The surface that this binder covers is a sheet of neighbouring strands edged by loops. Its middle is largely greasy, with valine, leucine, isoleucine and proline side chains, while acidic and basic residues lie around and between them. The target is the head-to-tail stopper from Nocardioides sp. JQ2195, possibly one domain of it, and the binder is an antibody Fv made of a VH and a VL domain. Every structure and every outcome here is computed, from models and the scores of their interfaces; nothing has been measured at the bench.

Target sequence: MRRIVVTHVQVTETTDDYGNTVTVETPVDVPRCLLAPRSSTERTDPHSPAVISGSQLYMPARSTPPAPADYFLIDGKRYDAEGEPGVWPGRGIEVAVKHIP
Starting binder, VH then VL: VH: EVQLQESGPSLVKPSQTLSLTCSVTGDSIKSYRWSWIRKFPGNKLEYMGYIFVSGITYYHPSLKSRISITRDTSKNQYYLQLNSVTTEDTATYYCARGRLDYWGQGTSVTVSS VL: DIVLTQSPATLSVTPGDSVSLSCRASQSVDEDVHWYQQKSHESPRLLIKYTDMLESGIPSRFSGSGSGTDFTLSINSVETEDFGMYFCQQVTNLSSTFGGGTKLEIK

Folding the sequences together gives this model.
Amino acid sequence: MRRIVVTHVQVTETTDDYGNTVTVETPVDVPRCLLAPRSSTERTDPHSPAVISGSQLYMPARSTPPAPADYFLIDGKRYDAEGEPGVWPGRGIEVAVKHIP
Amino acid sequence: EVQLQESGPSLVKPSQTLSLTCSVTGDSIKSYRWSWIRKFPGNKLEYMGYIFVSGITYYHPSLKSRISITRDTSKNQYYLQLNSVTTEDTATYYCARGRLDYWGQGTSVTVSS
Amino acid sequence: DIVLTQSPATLSVTPGDSVSLSCRASQSVDEDVHWYQQKSHESPRLLIKYTDMLESGIPSRFSGSGSGTDFTLSINSVETEDFGMYFCQQVTNLSSTFGGGTKLEIK
């Protein structure tokens, strides 16, 4: 199984001189990641959202765990984190992710 | 298949602005980071900067006062402007996708009186 | 800027030889080095990412190693199509830089 490079887009909010909230994005490339599908999901309901299949992103232990507003780019496709990351010191970081069409 | 093609003038006079276009086919420029790189005579490569998926830009500090990278997502094109050029800006200019996995053919630009 | 020094500047070999190309950084770049090939009249081609991650479609005779400041591109049994320029690039920070290149030429 081949490891990939993932872009972790770190999203922070700051306040400008006028009190407005502004978003700052910092793209950080994370090598040696693995993206694995959790399951293949067949469409069983015509009104089901496009987000029914899940994937697990595995990141190296030295990586920064995603914050709630962060997202990932993998092969030009956006993925958002679902829930809290699993942090395994010395072993890795595990993130449930959902492809955003 | 992803293809990138640079276009623009081959000759620019000193103090003018160099403007180049990268036309992308086979992929959307909204999906990746898109870069400009140049190669000087003598085989020296320089990373110039990029425009990111969100539209934010990064410029190499040595160029930051003179460079602008923009895009037109409806045309699937992105652009380089380099102001106040000198003969030291004579190079082959490349556009490239992402982590430089796809490159254009390059366009030769000479800055000369 | 982080300076990358590639050596040798020119390496003359016979097809079938195995070779190693050196890239040395002026300060630690961890494992954040990429390698490119550029043949005459062609654009650069990404070979290896992050020291040792072989890019899809690149022959397995190419491999990379190193960490910190010393990096090596290895070509096992050079083929005639491998002659050309080879560049390393560091990507540890936003001010990414390239090495000066090594010319691999037929002896």

Residues are numbered sequentially along each chain. In the starting model, VH Phe52 covers the greasy centre, touching target Thr7, Val9, Pro27 and Leu73. VH Val53 adds to the contact with Leu73, and VH Ser54 and Ile56 meet Glu25. VH Arg33 and Arg99 both form salt bridges with Asp29, and VH Tyr32 reaches the loop at Asp75 and Gly76. From VL, Tyr50 and Met53 cover Val5 and its neighbours, while Glu31 and Asp52 pair with Arg32. This design is the first baseline, and each variant is compared with the best design so far.

Grafting F52M onto VH of the baseline is predicted to loosen its grip on the target. Phe52 sits in CDR-H2 and spans four target residues; Met52 keeps only Val9 and Pro27, losing Thr7 and Leu73. VL Met53 also trades Ile4 for Arg32. The likely reason is that a slim, flexible chain covers less of this patch than a broad aromatic ring. The baseline stays as it was.

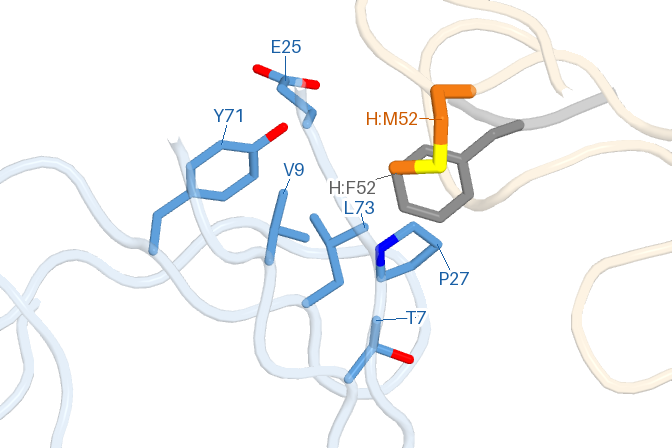
VH F52M beside target residues Thr7, Val9, Pro27 and Leu73, with the old side chain in gray, the new one in orange and the target in blue. Only one of the repeated predictions is pictured each time, with dashes for its possible hydrogen bonds; a bond that most other predictions lack is treated as absent in the text.

Here's what VH F52Y does to this binder: it lowers the predicted affinity. Tyr52 retains the aromatic ring and its contacts with Thr7, Pro27 and Leu73, and it gains a hydrogen bond to Thr7. It loses Val9, however, and VH Arg99 no longer rests against Asp29. Adding a polar hydroxyl to a mostly greasy patch probably costs more than the new bond returns. The unmutated Phe52 is kept.

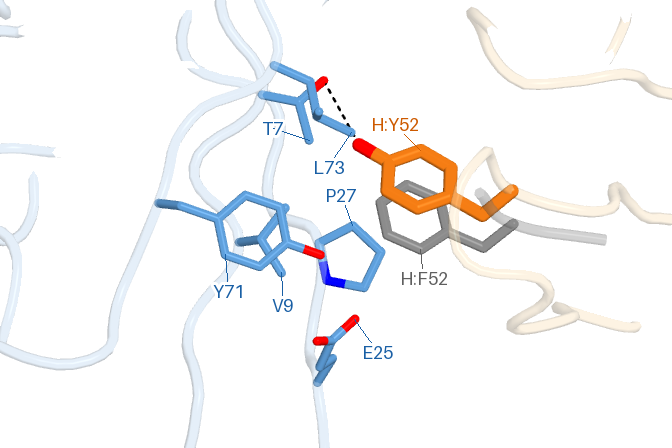
VH F52Y beside target residues Thr7, Val9, Pro27 and Leu73.

The binder with VH R33Y and VL M53W should, by prediction, bind the target about as avidly as the baseline. In CDR-H1, Tyr33 replaces the salt bridge to Asp29 with a hydrogen bond and direct packing. In CDR-L2, the larger Trp53 keeps Ile4 and Val5 and adds Arg3 and Arg32. Against this, VH Tyr32 loses its bond to the Asp75 backbone and its contact with Gly76, and VL Lys49 leaves Val5. Gains and losses may roughly cancel, though the pair cannot be split into separate effects. Neither mutation is carried forward.

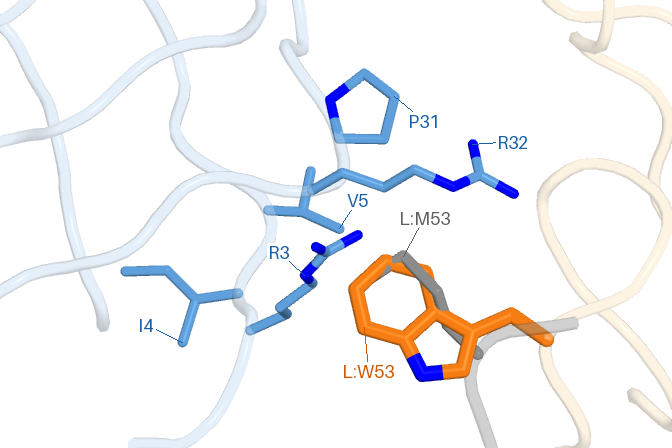
VL M53W beside target residues Arg3, Ile4, Val5, Pro31 and Arg32.

Entry note: the VH F52L variant of this binder is predicted to bind the target less tightly than the baseline. Leu52 holds on to Pro27 alone of the four residues that Phe52 covers. VH Tyr58 moves into play, bonding to the backbone of Glu25 and touching Pro27, but VH Arg99 loses its packing against Asp29. Leucine is greasy enough for the site, so its smaller size is the probable weakness. Phe52 remains in the baseline.

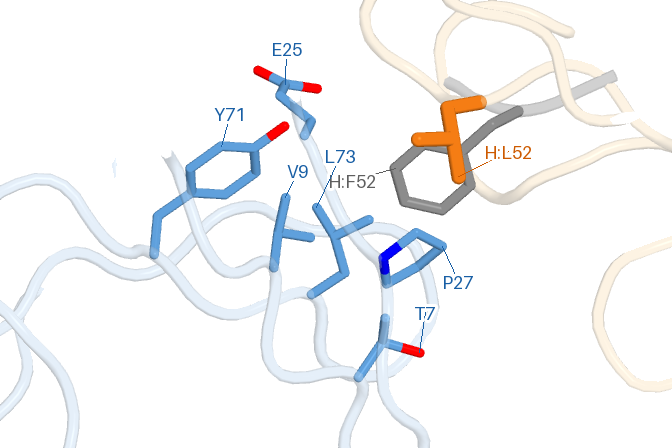
VH F52L beside target residues Thr7, Val9, Pro27 and Leu73.

If L54F is engineered into VL, the target is expected to find this binder a tighter partner. Residue 54 lies in CDR-L2, yet neither the old leucine nor the new phenylalanine makes a steady contact with the target. The one recorded change is distant: VH Tyr32 adds a hydrogen bond to the side chain of Asp75 to the one it already makes with that residue's backbone. The contacts do not show how the mutation would bring this about. L54F is carried forward and defines the new baseline.

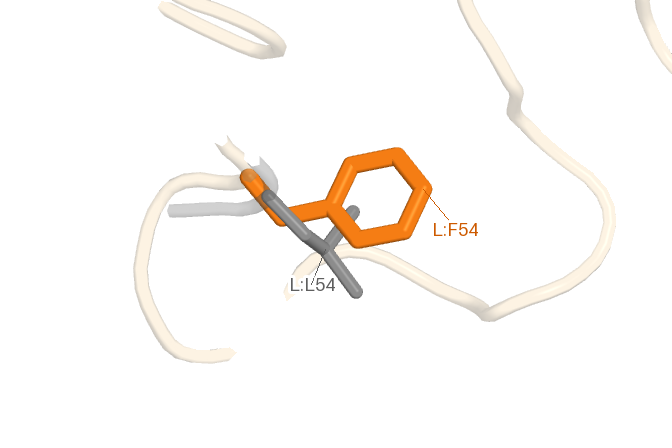
VL L54F, with no target residue close enough to be drawn.

When Y32N/Y50S is introduced into VH of the baseline, binding to the target is predicted to be greatly weakened. Tyr32 bonds to Asp75 and lies against Asp75 and Gly76; Asn32 has no steady contact at all. Tyr50 only grazes Pro27, and Ser50 does not reach the target. Phe52 also loses Val9 and Leu73, and Val53 loses Leu73, while VH Ile56 and VL Leu94 pick up Pro27. The loss of two large aromatic side chains probably opens the interface, with Tyr32 having the more contact to lose, but the variant does not separate the two. Both tyrosines stay.

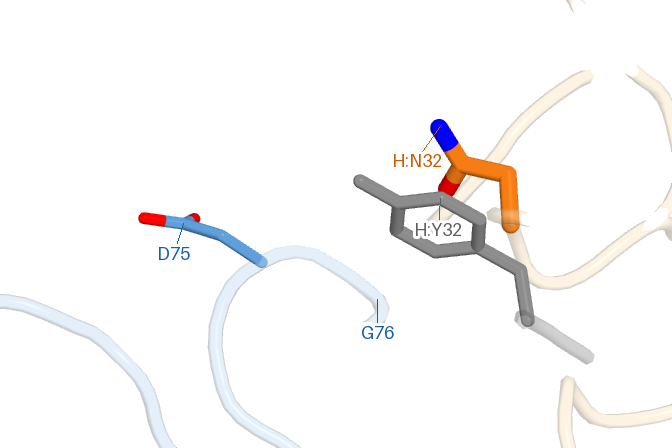
VH Y32N beside target residues Asp75 and Gly76.

Grafting VH S31Y and VL Y50D onto the baseline is predicted to loosen its grip on the target severely. In the baseline, VH Ser31 touches Gly76, while VL Tyr50 packs against Val5 and Pro31 and its backbone bonds to Arg32. The variant's modelled placement is too uncertain for its new contacts to be read. A small, charged aspartate is a poor stand-in for an aromatic ring beside valine and proline, which may matter here, but the two mutations arrive together. The baseline is unchanged.

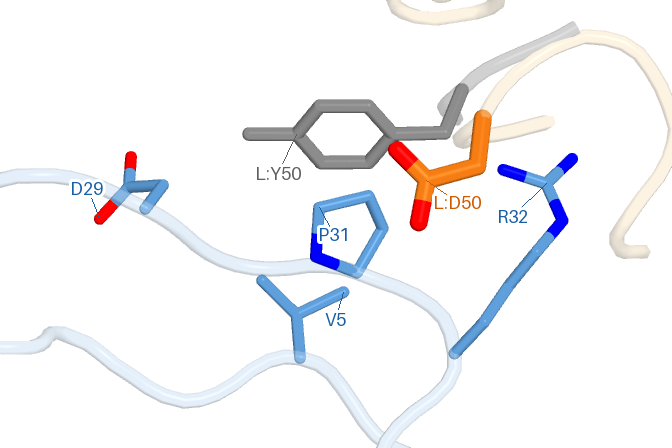
VL Y50D, laid onto the pose of the earlier design, beside target residues Val5, Asp29, Pro31 and Arg32.

Here's what S31G/F52I in VH does to this binder: it lowers the predicted affinity by a large margin. Gly31 makes only slight contact with Gly76, and Ile52 merely brushes Glu25 and Pro27. VH Tyr58 gains bonds to the backbones of Glu25 and Thr26 and a contact with Pro27, but Tyr32 loses its bond to the Asp75 side chain and Arg99 its packing on Asp29. Isoleucine is greasy but smaller than phenylalanine, which would fit the lost coverage; how much Gly31 adds is unknown. Neither mutation is kept.

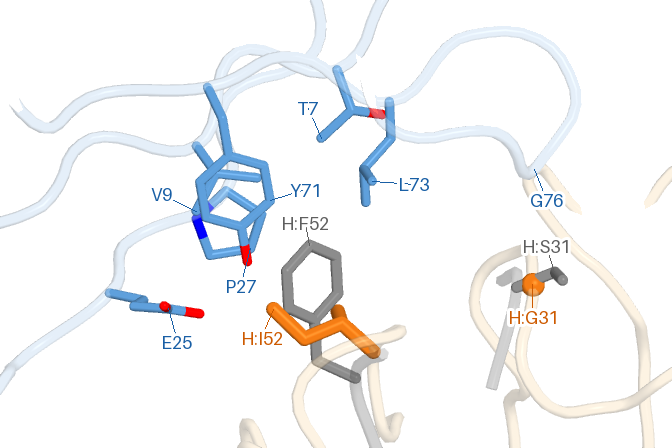
VH S31G and F52I beside target residues Thr7, Val9, Pro27, Leu73 and Gly76.

The binder with VH S31Q and VL Y50D should, by prediction, bind the target far less avidly than the baseline. As before, Ser31 gives up a small contact with Gly76, and Tyr50 gives up its place against Val5 and Pro31. The model again offers no dependable placement, so neither Gln31 nor Asp50 can be assigned contacts. The result is consistent with a need for an aromatic residue at VL 50, without proving which mutation does the damage. The baseline stands.

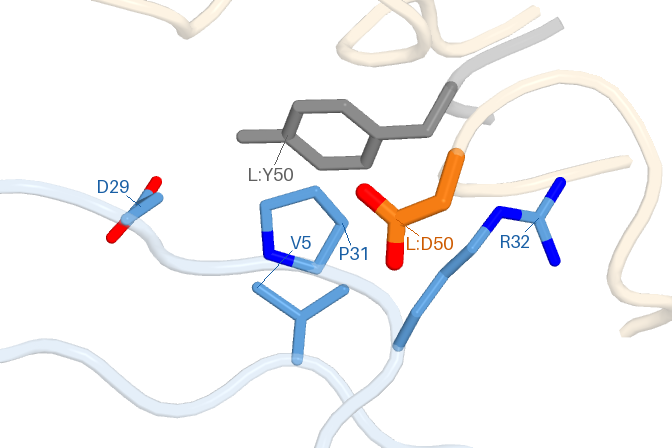
VL Y50D beside target residues Val5, Asp29, Pro31 and Arg32.

Entry note: the variant with VH S31Y and VL E31L is predicted to bind the target less tightly than the baseline. Tyr31 in VH still lies against Gly76, much as serine does. In CDR-L1, Glu31 forms a salt bridge with Arg32, whereas Leu31 makes only faint contact with Arg32 and Arg62. Losing a negative charge that faces arginines is the likelier cost, although the pair is tested only together. Both original residues remain.

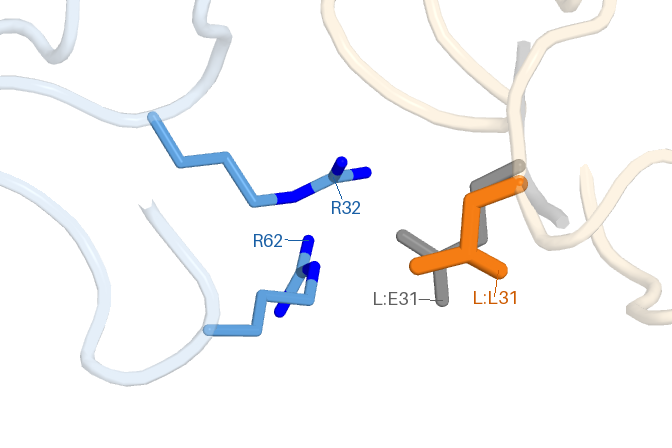
VL E31L beside target residues Arg32 and Arg62.

If S54T/I56L is engineered into VH, the target is expected to find the binder an essentially unchanged partner. Ser54 has a hydrogen bond to Glu25, and Ile56 packs against the same residue. Thr54 loses that bond and only skims Glu25 and Tyr71, while Leu56 lightly touches Glu25 and Pro27. Elsewhere, VL Glu31 gains a salt bridge with Arg62, which may offset the weaker contacts. The mutations are not carried forward.

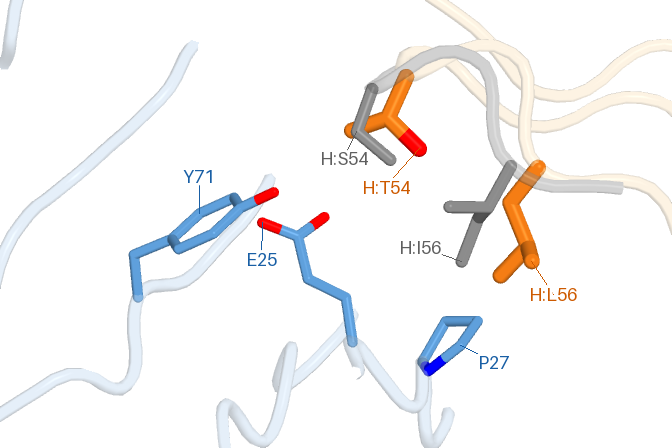
VH S54T and I56L beside target residues Glu25, Pro27 and Tyr71.

When Y50L is introduced into VL of the baseline, binding to the target is predicted to be greatly weakened. Here the mutation stands alone. Tyr50 packs on Val5 and Pro31, and its backbone bonds to Arg32; with Leu50 the model finds no trustworthy placement. Leucine is greasy but has neither the aromatic ring nor the hydroxyl, so greasiness alone appears insufficient. Tyr50 stays in the baseline.

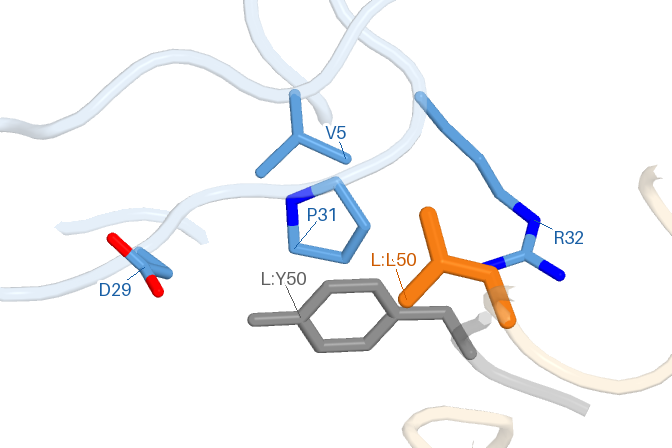
VL Y50L beside target residues Val5, Asp29, Pro31 and Arg32.

Grafting R33H onto VH of the baseline is predicted to loosen its grip on the target. Arg33 holds Asp29 through a salt bridge, and His33 makes no steady contact. VH Tyr32 also loses its bond to the Asp75 side chain, and Arg99 its packing on Asp29. Histidine is shorter than arginine and less reliably charged, which probably explains why it does not replace the salt bridge. Arg33 is retained.

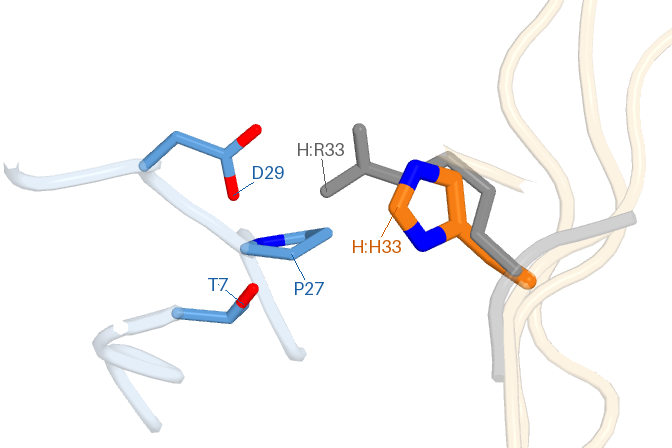
VH R33H beside target residues Thr7, Pro27 and Asp29.

Here's what S31D in VH does to this binder: it raises the predicted affinity. Asp31 rests against Gly76, just as Ser31 does, so the direct contact is little altered. The recorded gain is next to nearby Arg33, which now forms a hydrogen bond to Thr7. The negative charge may help to settle that positive side chain, but the contacts do not establish this. S31D joins L54F in the new baseline.

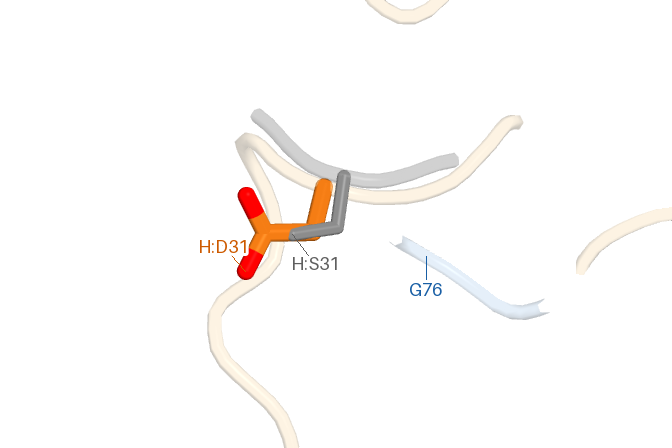
VH S31D beside target residue Gly76.

The binder with VL Y50L, now placed on the baseline that carries S31D, should by prediction bind the target far less avidly. Tyr50 has the same role as before, against Val5 and Pro31 with a backbone bond to Arg32, and Leu50 again leaves the modelled placement unreliable. The missing aromatic ring remains the simplest explanation, and the change at VH 31 does not compensate for it. The baseline keeps Tyr50.

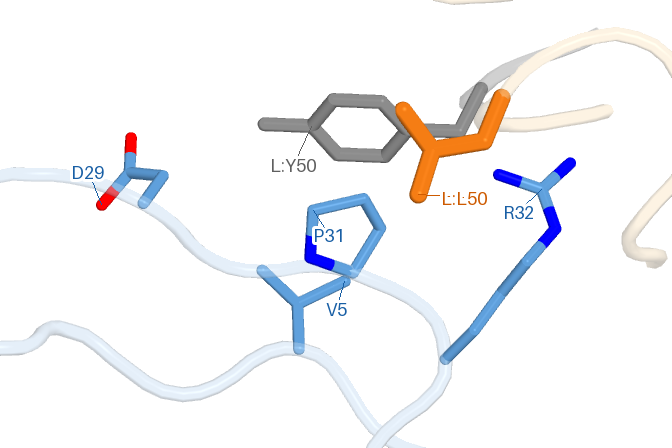
VL Y50L, laid onto the pose of the earlier design, beside target residues Val5, Asp29, Pro31 and Arg32.

Entry note: the VH F52T variant is predicted to bind the target less tightly than the baseline. Thr52 touches only Pro27, giving up Thr7, Val9 and Leu73. VH Tyr50 gains a contact with Pro27, but VH Arg33 loses its bond to Thr7, and VL Met53 its contact with Pro31. Threonine is both smaller and more polar than phenylalanine, a likely handicap at this greasy centre. Phe52 is kept once more.

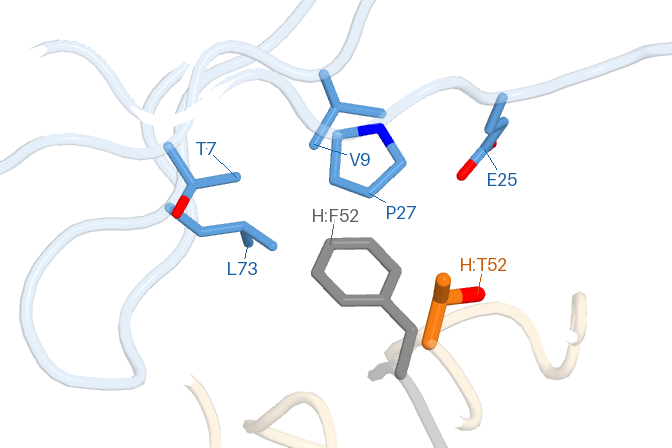
VH F52T beside target residues Thr7, Val9, Pro27 and Leu73.

If VH R99M and VL T92K are engineered into this binder, the target is expected to find it a tighter partner. In CDR-H3, Arg99 has a salt bridge with Asp29 and hydrogen bonds to Thr7 and the Val5 backbone; Met99 gives these up but still packs against Val5 and Asp29. In CDR-L3, neither Thr92 nor Lys92 steadily touches the target. The backbone of VL Phe54 gains a hydrogen bond to Arg2. Methionine's greasy chain may suit Val5, but the lost polar contacts make the gain hard to explain, and credit cannot be divided. Both mutations enter the baseline.

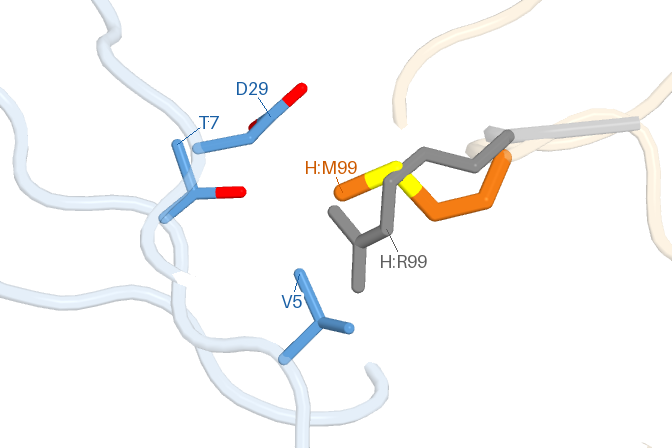
VH R99M beside target residues Val5, Thr7 and Asp29.

When S56Q is introduced into VL of the baseline, binding to the target is predicted to be left essentially unchanged. Ser56, in CDR-L2, only grazes Arg2, and Gln56 makes no steady contact. With so little interaction at the start, there is little to lose. Ser56 stays.

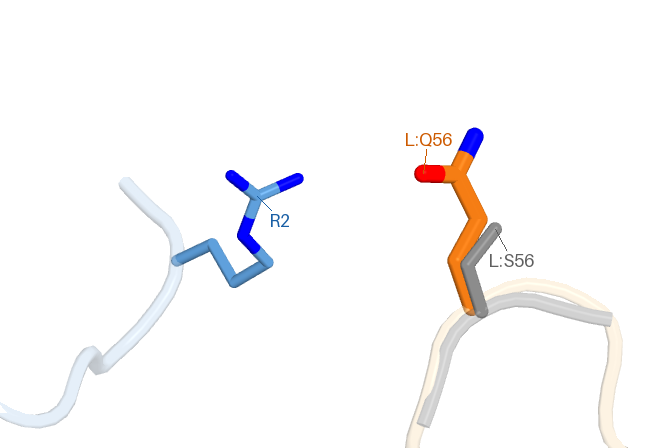
VL S56Q beside target residue Arg2.

The overall best design therefore carries S31D and R99M in VH and L54F and T92K in VL, and is predicted to bind far better than the starting design.

Best binder, VH then VL: VH: EVQLQESGPSLVKPSQTLSLTCSVTGDSIKDYRWSWIRKFPGNKLEYMGYIFVSGITYYHPSLKSRISITRDTSKNQYYLQLNSVTTEDTATYYCARGMLDYWGQGTSVTVSS VL: DIVLTQSPATLSVTPGDSVSLSCRASQSVDEDVHWYQQKSHESPRLLIKYTDMFESGIPSRFSGSGSGTDFTLSINSVETEDFGMYFCQQVKNLSSTFGGGTKLEIK

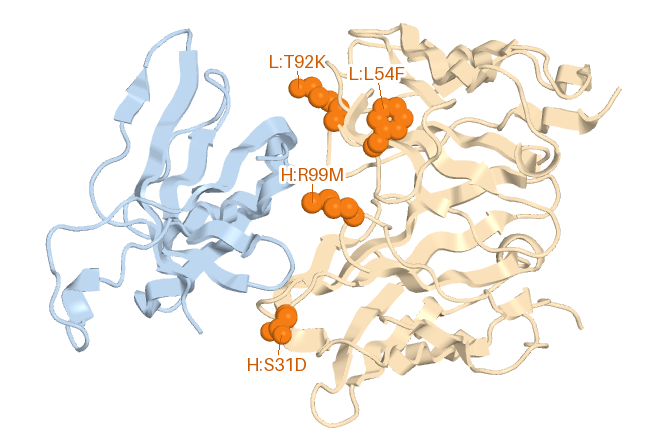
The whole complex of the best design, with the target in pale blue, the binder in pale orange and the side chains that differ from the start as orange spheres.

What this target wants, so far as the predictions go, is first a broad, greasy aromatic at VH 52, over Thr7, Val9, Pro27 and Leu73. Phenylalanine is favored there: methionine, tyrosine, leucine and threonine each fare worse alone, and isoleucine does so alongside S31G. The second anchor is tyrosine at VL 50, against Val5 and Pro31. Leucine there is strongly disfavored by itself, and aspartate appears only in pairs that do very badly.

Around these anchors, the predictions favor matching the target's charges. Arginine at VH 33 suits Asp29 and histidine does not, though tyrosine is tolerated in company with VL M53W. Acidic residues at VL 31 and 52 can face Arg32; replacing the first with leucine coincides with a loss, while the second is untested. Tyrosine at VH 32 is best left in place for Asp75 and Gly76, with the caution that its replacement is tested only together with Y50S.

Other positions look more forgiving. Aspartate is favored over serine at VH 31, VH 54 and 56 accept the modest changes tried together, and VL 56 is nearly indifferent. Phenylalanine at VL 54 is favored for reasons the contacts leave open, and methionine at VH 99 is favored only as part of a pair with VL Lys92. Above all, the predictions advise against shrinking the aromatic at VH 52 or removing the one at VL 50.